# Side-chain swaps in a minibinder against a bacterial adenylyltransferase

Target, a bacterial adenylyltransferase: MALAGPEAQELIPKIPDEDIKKAIFDSLPTLINSVIGDERNSILTLARMHFTVVTGKITSKNKAADWLLPKIPVQFKGLLQMAKCAYLGECDDNWVGKDEEITEFFHYLIQLIEQNNT

Starting binder: NIEELSEEEAKEAFKEIKKELGYLVEDGSPVDILLAAEIVYHILKRNPSLRDFIRSSGFRDFLREQEVSERMSEVFKKVKEEFDKEQ

A model of the two together, with the target as the first chain:
């Protein structure tokens, strides 16, 4: 509906890749500091953020996980698989005793995101 | 990008923002809401007419008329609060 004159789509800001990337970059410090107790969501959120900075698109957490899984080192695949599985309700997740591995994976994902910051 | 928008044009822009970002906050996770708010903040920072509209009574009408979800309402509320602090 173009009640206000010219084509509504031309007046509506597309979400520019630059604004999405900047928002993702500005969110990283807060995300890093709030990971404890929510490892599943933090992993999936980082995966989705990485998908978005690479592709310019927003997708679901499970699709981002599927996209990322073949691209990461083997030592991290189990963590991502567990996060996805639990998110879909297909398994229970257990993060006890994995703090070092999770921290390494977070730093890895954050480095990937930062490499795409232009 | 767009210098001056009528109220109707601003409402249409917020309808598109809601449409494109609703997917991001579907789970209701606080981290997802924070990310969506950051995205909206940067969009409005570049669009003064939209920034003005989110602070207006017309925006409250928009939220009611469009039956904006609680999650997206929280996103917009966080953004409005951030700009109110900058005043």
């Amino acid at each position: 509906m173009a009640l206000a004159g010219p084509e509504a789509q031309e007046l509506i800001p597309k979400i520019p890749d630059e604004d999405i990337k900047k928002a993702i970059f500005d969110s990283l410090p807060t995300l890093i500091n709030s990971v404890i107790g929510d490892e599943r969501n933090s992993i999936l959120t980082l995966a989705r953020m990485h998908f978005t900075v690479v592709t310019g698109k927003i997708t679901s957490k499970n699709k981002a996980a599927d996209w990322l899984l073949p691209k990461i080192p083997v030592q991290f695949k189990g963590l991502l698989q567990m996060a996805k599985c639990a998110y879909l309700g297909e398994c229970d997740d257990n993060w006890v005793g994995k703090d070092e591995e999770i921290t390494e994976f977070f730093h890895y994902l954050i480095q990937l995101i930062e490499q795409n910051n232009t | 990008n767009i210098e001056e928008l009528s109220e109707e044009e601003a409402k249409e822009a917020f309808k598109e923002i809601k449409k494109e970002l609703g997917y991001l906050v579907e789970d209701g996770s606080p981290v997802d809401i924070l990310l969506a708010a950051e995205i909206v903040y940067h969009i409005l920072k570049r669009n003064p007419s939209l920034r003005d509209f989110i602070r207006s009574s017309g925006f409250r009408d928009f939220l009611r008329e469009q039956e904006v979800s609680e999650r997206m309402s929280e996103v917009f509320k966080k953004v409005k609060e951030e700009f109110d602090k900058e005043q």

All structures and binding effects described here are computed, not measured.

## D27→E/E38→K/I43→R

D27→E/E38→K/I43→R is a predicted winner for binding the target. In the binder's loop, E27 keeps the hydrogen bond to target Y87, moves its salt bridge from K61 to R48 and rests against S60. In helix 2, K38 replaces a glutamate that lay near the target's like-charged D26, and contacts both A23 and D26. R43 trades the isoleucine's contact with target I15 for a salt bridge to D17 and contact with D19.

Positive charge plausibly suits this acidic stretch, but the swaps arrive together and the pose shifts, with binder I39 leaving target A23, so none can be credited alone. This mutant becomes the parent.

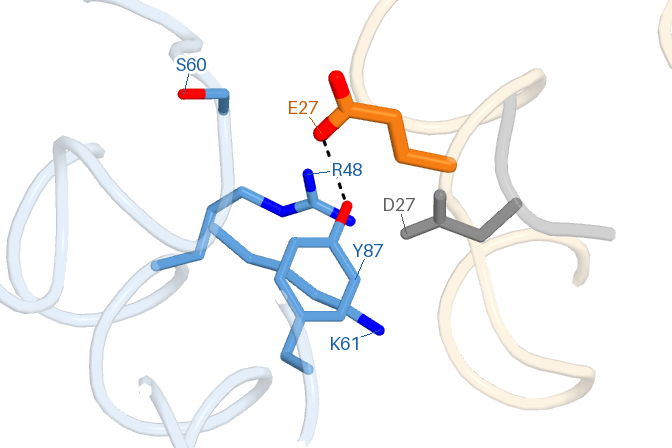
Binder D27→E near target R48, S60, K61 and Y87, with the old side chain in gray, the new in orange and target residues in blue. Throughout, dashed lines are the polar contacts of just the one model drawn; the text goes by what most predictions agree on, which may be fewer bonds.

## E9→Q/E20→Q/V31→M

E9→Q/E20→Q/V31→M seems to enhance predicted affinity. In binder helix 1, E20 only grazes target I20 and I58, whereas Q20 lies against K14 and I15 and hydrogen-bonds to the I15 backbone. In helix 2, the longer M31 retains the valine's contact with target L31 and also reaches T30. Q9 merely brushes target I12.

Binder I17, L21 and I39 also close in on target I15. Fuller burial of that hydrophobic loop residue may explain the gain, although no swap is isolated. All three are carried forward.

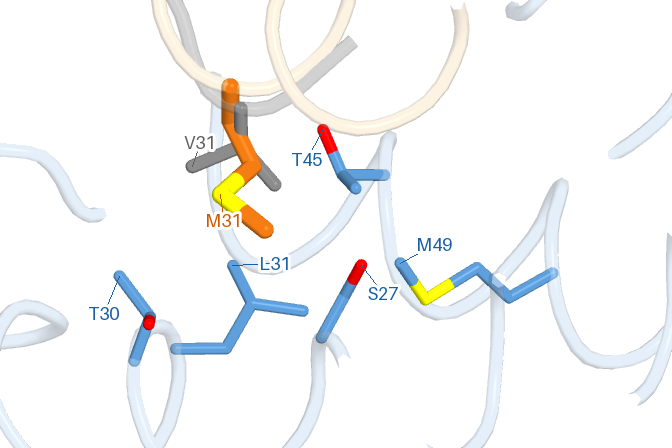
Binder V31→M, with the old binder overlaid on the new pose, among target S27, T30, L31, T45 and M49.

## E12→Q/L34→F/K38→D

The predicted binding verdict for E12→Q/L34→F/K38→D is a plain decline. Binder position 12 stays peripheral, skimming target P13 instead of I12, and F34 loses the leucine's faint contact with T30. D38 still meets target A23, but gives up S27 and puts negative charge back beside D26. Repulsion is a reasonable suspect, though the other swaps may contribute. The parent is retained.

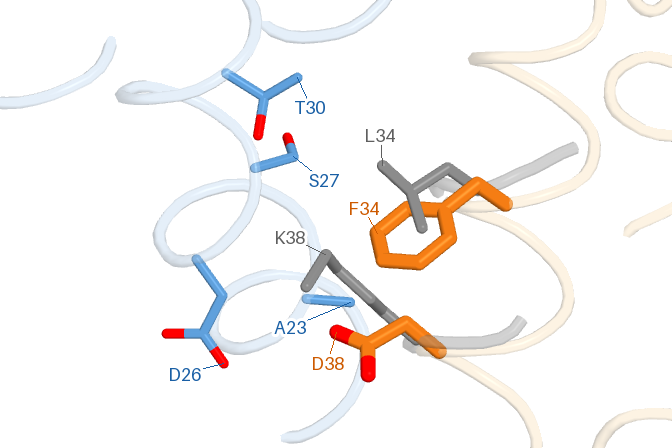
Binder K38→D and L34→F near target A23, D26, S27 and T30.

## R43→V

R43→V is a heavy loser in predicted binding. In the current parent, binder R43 lies against target I15, while the valine contacts D19 instead. A short, neutral side chain probably covers the target loop less well and offers no charge to complement the nearby acids. R43 stays.

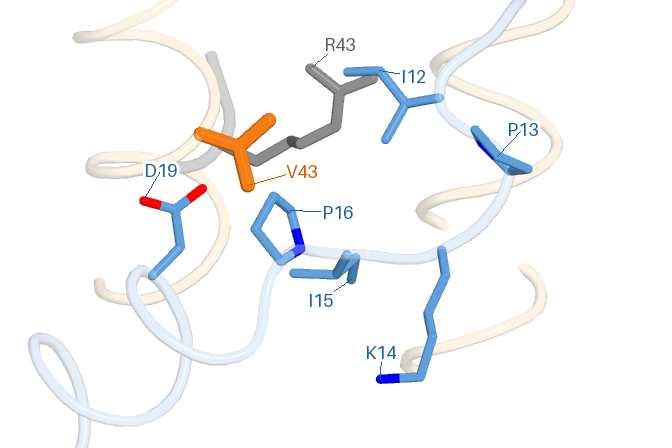
Binder R43→V beside target I12, P13, K14, I15, P16 and D19.

## D32→N

D32→N seems to diminish predicted affinity sharply. Binder D32, in helix 2, forms salt bridges with target R48 and K61, whereas asparagine manages only a hydrogen bond to R48. New contacts from binder L24 to target R48 and from binder L34 to target T30 do not compensate. Because the two side chains are nearly the same size, the negative charge is probably what matters, and D32 is kept.

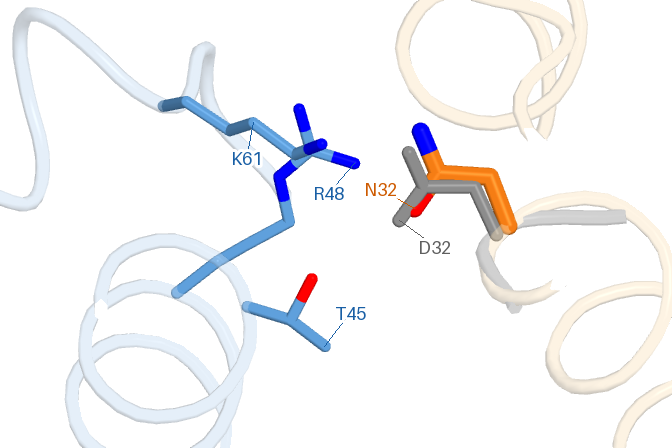
Binder D32→N with target T45, R48 and K61.

## A13→R

For A13→R, the computed verdict on binding is much worse. Binder A13, in helix 1, only grazes target I12, and the arginine finds no stable partner. Further along the helix, I17 loses target I15, and Q20 loses both its contact with K14 and its hydrogen bond to the I15 backbone. The larger residue may disturb how this helix sits against the target loop. The swap is dropped.

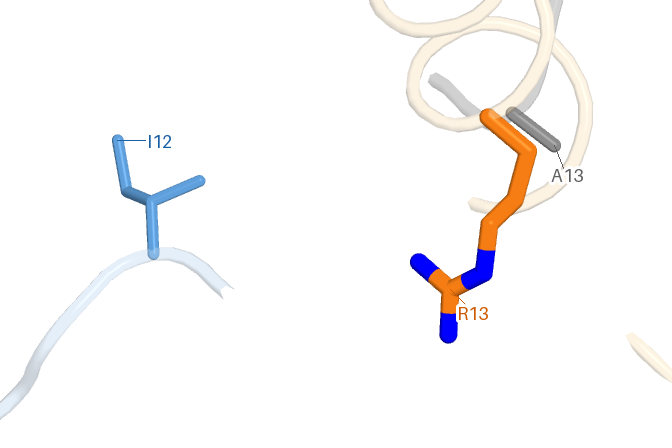
Binder A13→R near target I12.

## A13→V

A13→V counts as a major loser for predicted binding. Unlike the alanine, V13 makes firm contact with target A8, L11 and I12, and binder Q9 gains L11. However, binder I17 again comes away from target I15, and Q20 from K14. As with arginine, added bulk appears to unsettle the grip on the loop, which seems to be worth more than the new contacts. A13 remains.

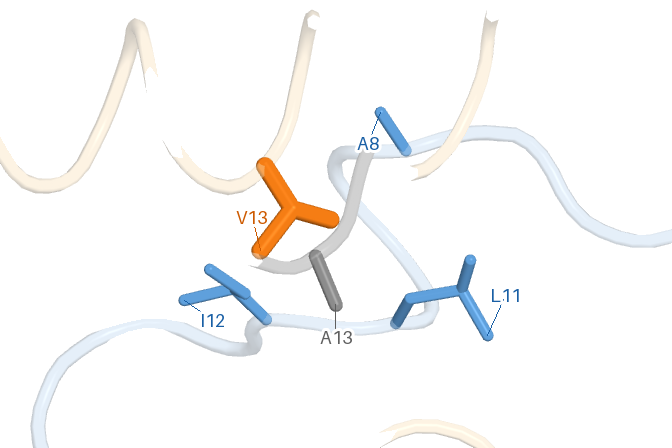
Binder A13→V with target A8, L11 and I12.

## Q9→V/A13→S/E16→D

Q9→V/A13→S/E16→D appears to reduce computed affinity greatly. In the parent, these helix 1 positions lightly touch target I12, with E16 also brushing P13 and K14. None of the replacements holds a steady contact. Such faint losses do not readily explain so large a drop. Serine and aspartate favor helices less than the residues they replace, which could contribute, but the swaps cannot be separated. The parent is unchanged.

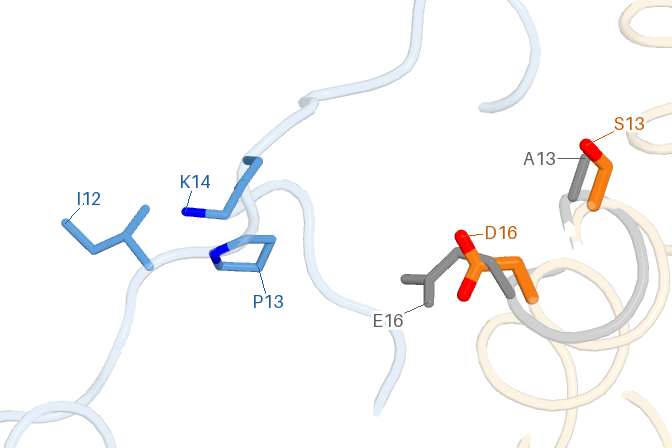
Binder E16→D and A13→S near target I12, P13 and K14.

## E27→D

The modelled binding verdict for E27→D in the binder is an improvement. The parent's E27 forms a salt bridge with target R48, lies against K61, and hydrogen-bonds to the K61 backbone and to Y87. D27 keeps only the Y87 bond, while binder R43 gains contact with target P16.

The local contacts do not explain the gain, although a shorter loop residue might let the binder settle better elsewhere. This return to the starting aspartate suggests that the first mutant owed its advantage to its other swaps. D27 is carried forward.

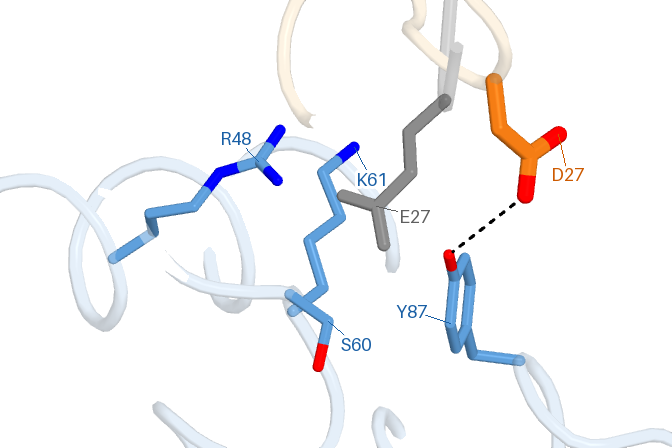
Binder E27→D among target R48, S60, K61 and Y87.

## R43→V with D27 restored

On the new parent, R43→V ranks as a substantial loser for predicted binding. Binder R43 covers target I15 and P16, whereas V43 touches I15 and D19, and binder M31 gains target T30. Since the valine contacts I15 here, losing that residue cannot account for both valine results. The arginine's reach or charge is the likelier requirement, and it is retained.

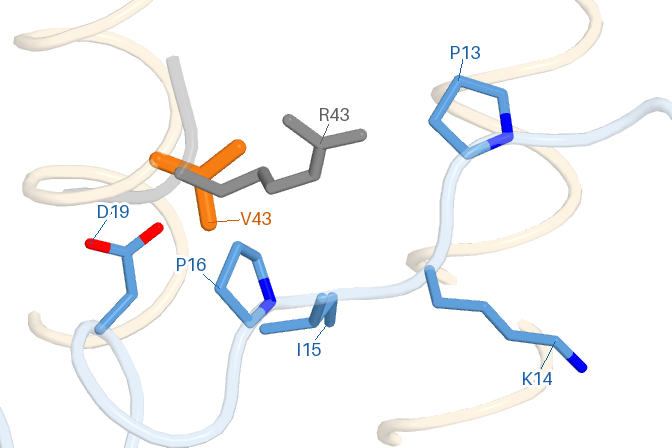
Binder R43→V beside target P13, K14, I15, P16 and D19.

## H42→N

H42→N is predicted to enhance affinity. Binder H42, in helix 2, lies against target D19, K22 and A23 and hydrogen-bonds to D26. The smaller N42 concentrates on D19, contacting it and forming a hydrogen bond to its backbone. A compact, neutral amide may fit this helical surface better than the ring, despite touching less of it. The mutant becomes the parent.

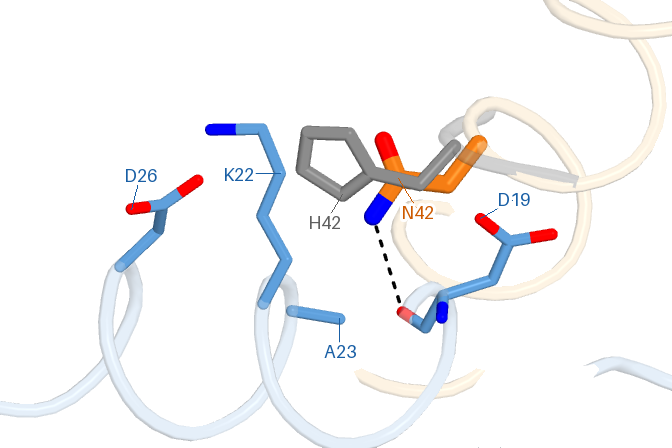
Binder H42→N with target D19, K22, A23 and D26.

## Q20→E/L24→N/K38→W

Predicted binding for Q20→E/L24→N/K38→W is judged far worse. No reliable pose emerges, so only the parent's contacts can be read. E20 lacks the side-chain donor with which Q20 can bond to the target I15 backbone, N24 replaces a hydrophobic partner of target I58, and W38 puts a bulky ring where lysine meets target A23. Any of these could be responsible, and none is kept.

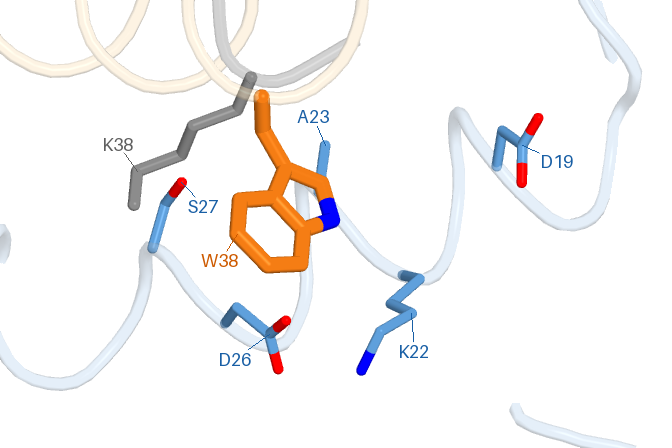
Binder K38→W near target D19, K22, A23, D26 and S27.

## E12→K/K38→H/N42→D

E12→K/K38→H/N42→D is predicted to lose badly at binding the target. Its placement is too uncertain to assign contacts. In the parent, binder E12 grazes target I12, K38 meets A23 and N42 bonds to the D19 backbone. The mutant largely removes the charge at 38 and adds an acid at 42, which may suit the surface around target D19 and D26 poorly. The parent stands.

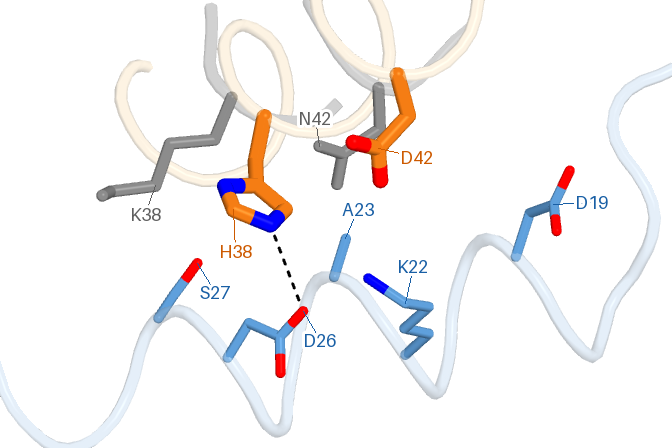
Binder K38→H and N42→D near target D19, K22, A23, D26 and S27.

## Y23→F/K38→Q/R43→K

Y23→F/K38→Q/R43→K seems to weaken modelled affinity severely, and yields no trustworthy pose. Binder Y23, in helix 1, lies across target I58, T59 and S60 and makes a backbone hydrogen bond with R48. Phenylalanine keeps the ring but lacks the hydroxyl. Q38 removes a charge beside target A23, and K43 replaces the arginine over I15 and P16. Each swap is chemically modest, and the cause is unresolved. All are discarded.

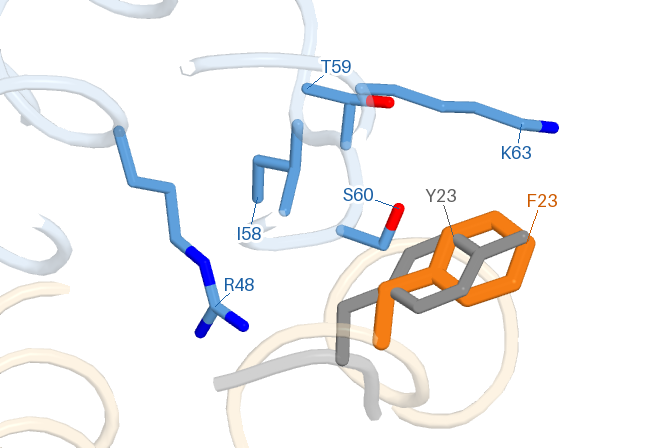
Binder Y23→F among target R48, I58, T59, S60 and K63.

## I17→L/D27→L/G28→A

The computed verdict on I17→L/D27→L/G28→A is a steep fall in binding. The complex cannot be modelled with confidence. L17 reshapes a side chain that rests on target I15, and L27 cannot reproduce the aspartate's hydrogen bond to target Y87. G28 has no steady target contact, but alanine could restrict the binder's loop. These possibilities remain untested individually, and the parent is kept.

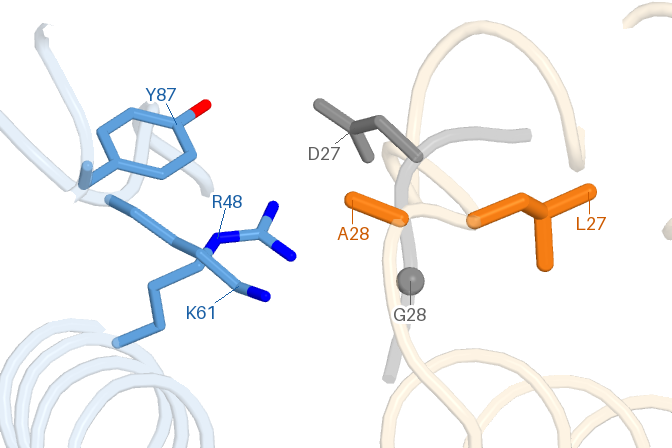
Binder D27→L and G28→A near target R48, K61 and Y87.

## E12→F/R43→K/R46→N

E12→F/R43→K/R46→N comes out a large loser in predicted binding, without a dependable pose. F12 introduces a ring where the binder only brushes target I12, and K43 again alters the residue covering I15 and P16. N46 cannot form the salt bridges that binder R46, in helix 2, makes with target E18 and D19. That loss is a plausible contributor, but it is not isolated. The parent is retained.

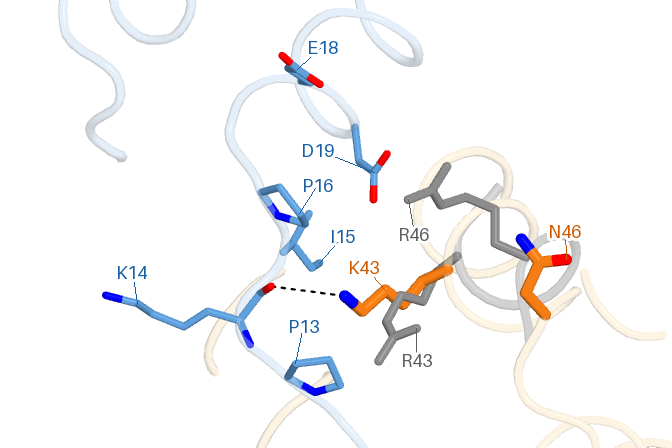
Binder R43→K and R46→N near target P13, K14, I15, P16, E18 and D19.

## Final design

The best design carries E9→Q/E20→Q/V31→M/E38→K/H42→N/I43→R relative to the start. It is predicted to bind far better than the starting binder, and its interface is modelled with confidence.

Final binder: NIEELSEEQAKEAFKEIKKQLGYLVEDGSPMDILLAAKIVYNRLKRNPSLRDFIRSSGFRDFLREQEVSERMSEVFKKVKEEFDKEQ

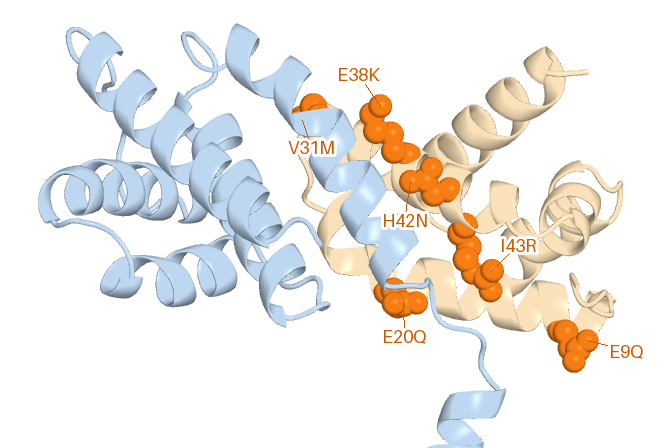
The whole final complex, with the target in pale blue, the binder in pale orange and the side chains that differ from the start as orange spheres.

## What the predictions favor against this target

The predictions favor enclosing target I15 with binder I17, L21, I39 and R43, while Q20 bonds to its backbone. Binder position 13 does best as alanine, since both arginine and valine loosen this arrangement. The modelled interface also uses hydrophobic or aromatic side chains elsewhere: M31 on target L31, L35 on A23, I24 and M49, and Y23 and L24 on I58.

Charges are best matched to the local surface. The target's R48 and K61 call for an acid at binder 32, and aspartate at 27, bonded to target Y87, is preferred to glutamate in the direct comparison. Along the acidic stretch from target D17 to D26, the favored binder residues are arginine at 43, a neutral asparagine at 42, lysine at 38 and arginine at 46, although the evidence for the last two comes from combined swaps.

The clearest changes to avoid are neutralizing D32, enlarging A13 and shortening R43 to valine. Acids at binder 38 or 42 also look unfavorable, with less certainty. Extra contacts alone are a poor guide, as V13 adds them and fares much worse, while D27 and N42 give some up and improve predicted binding.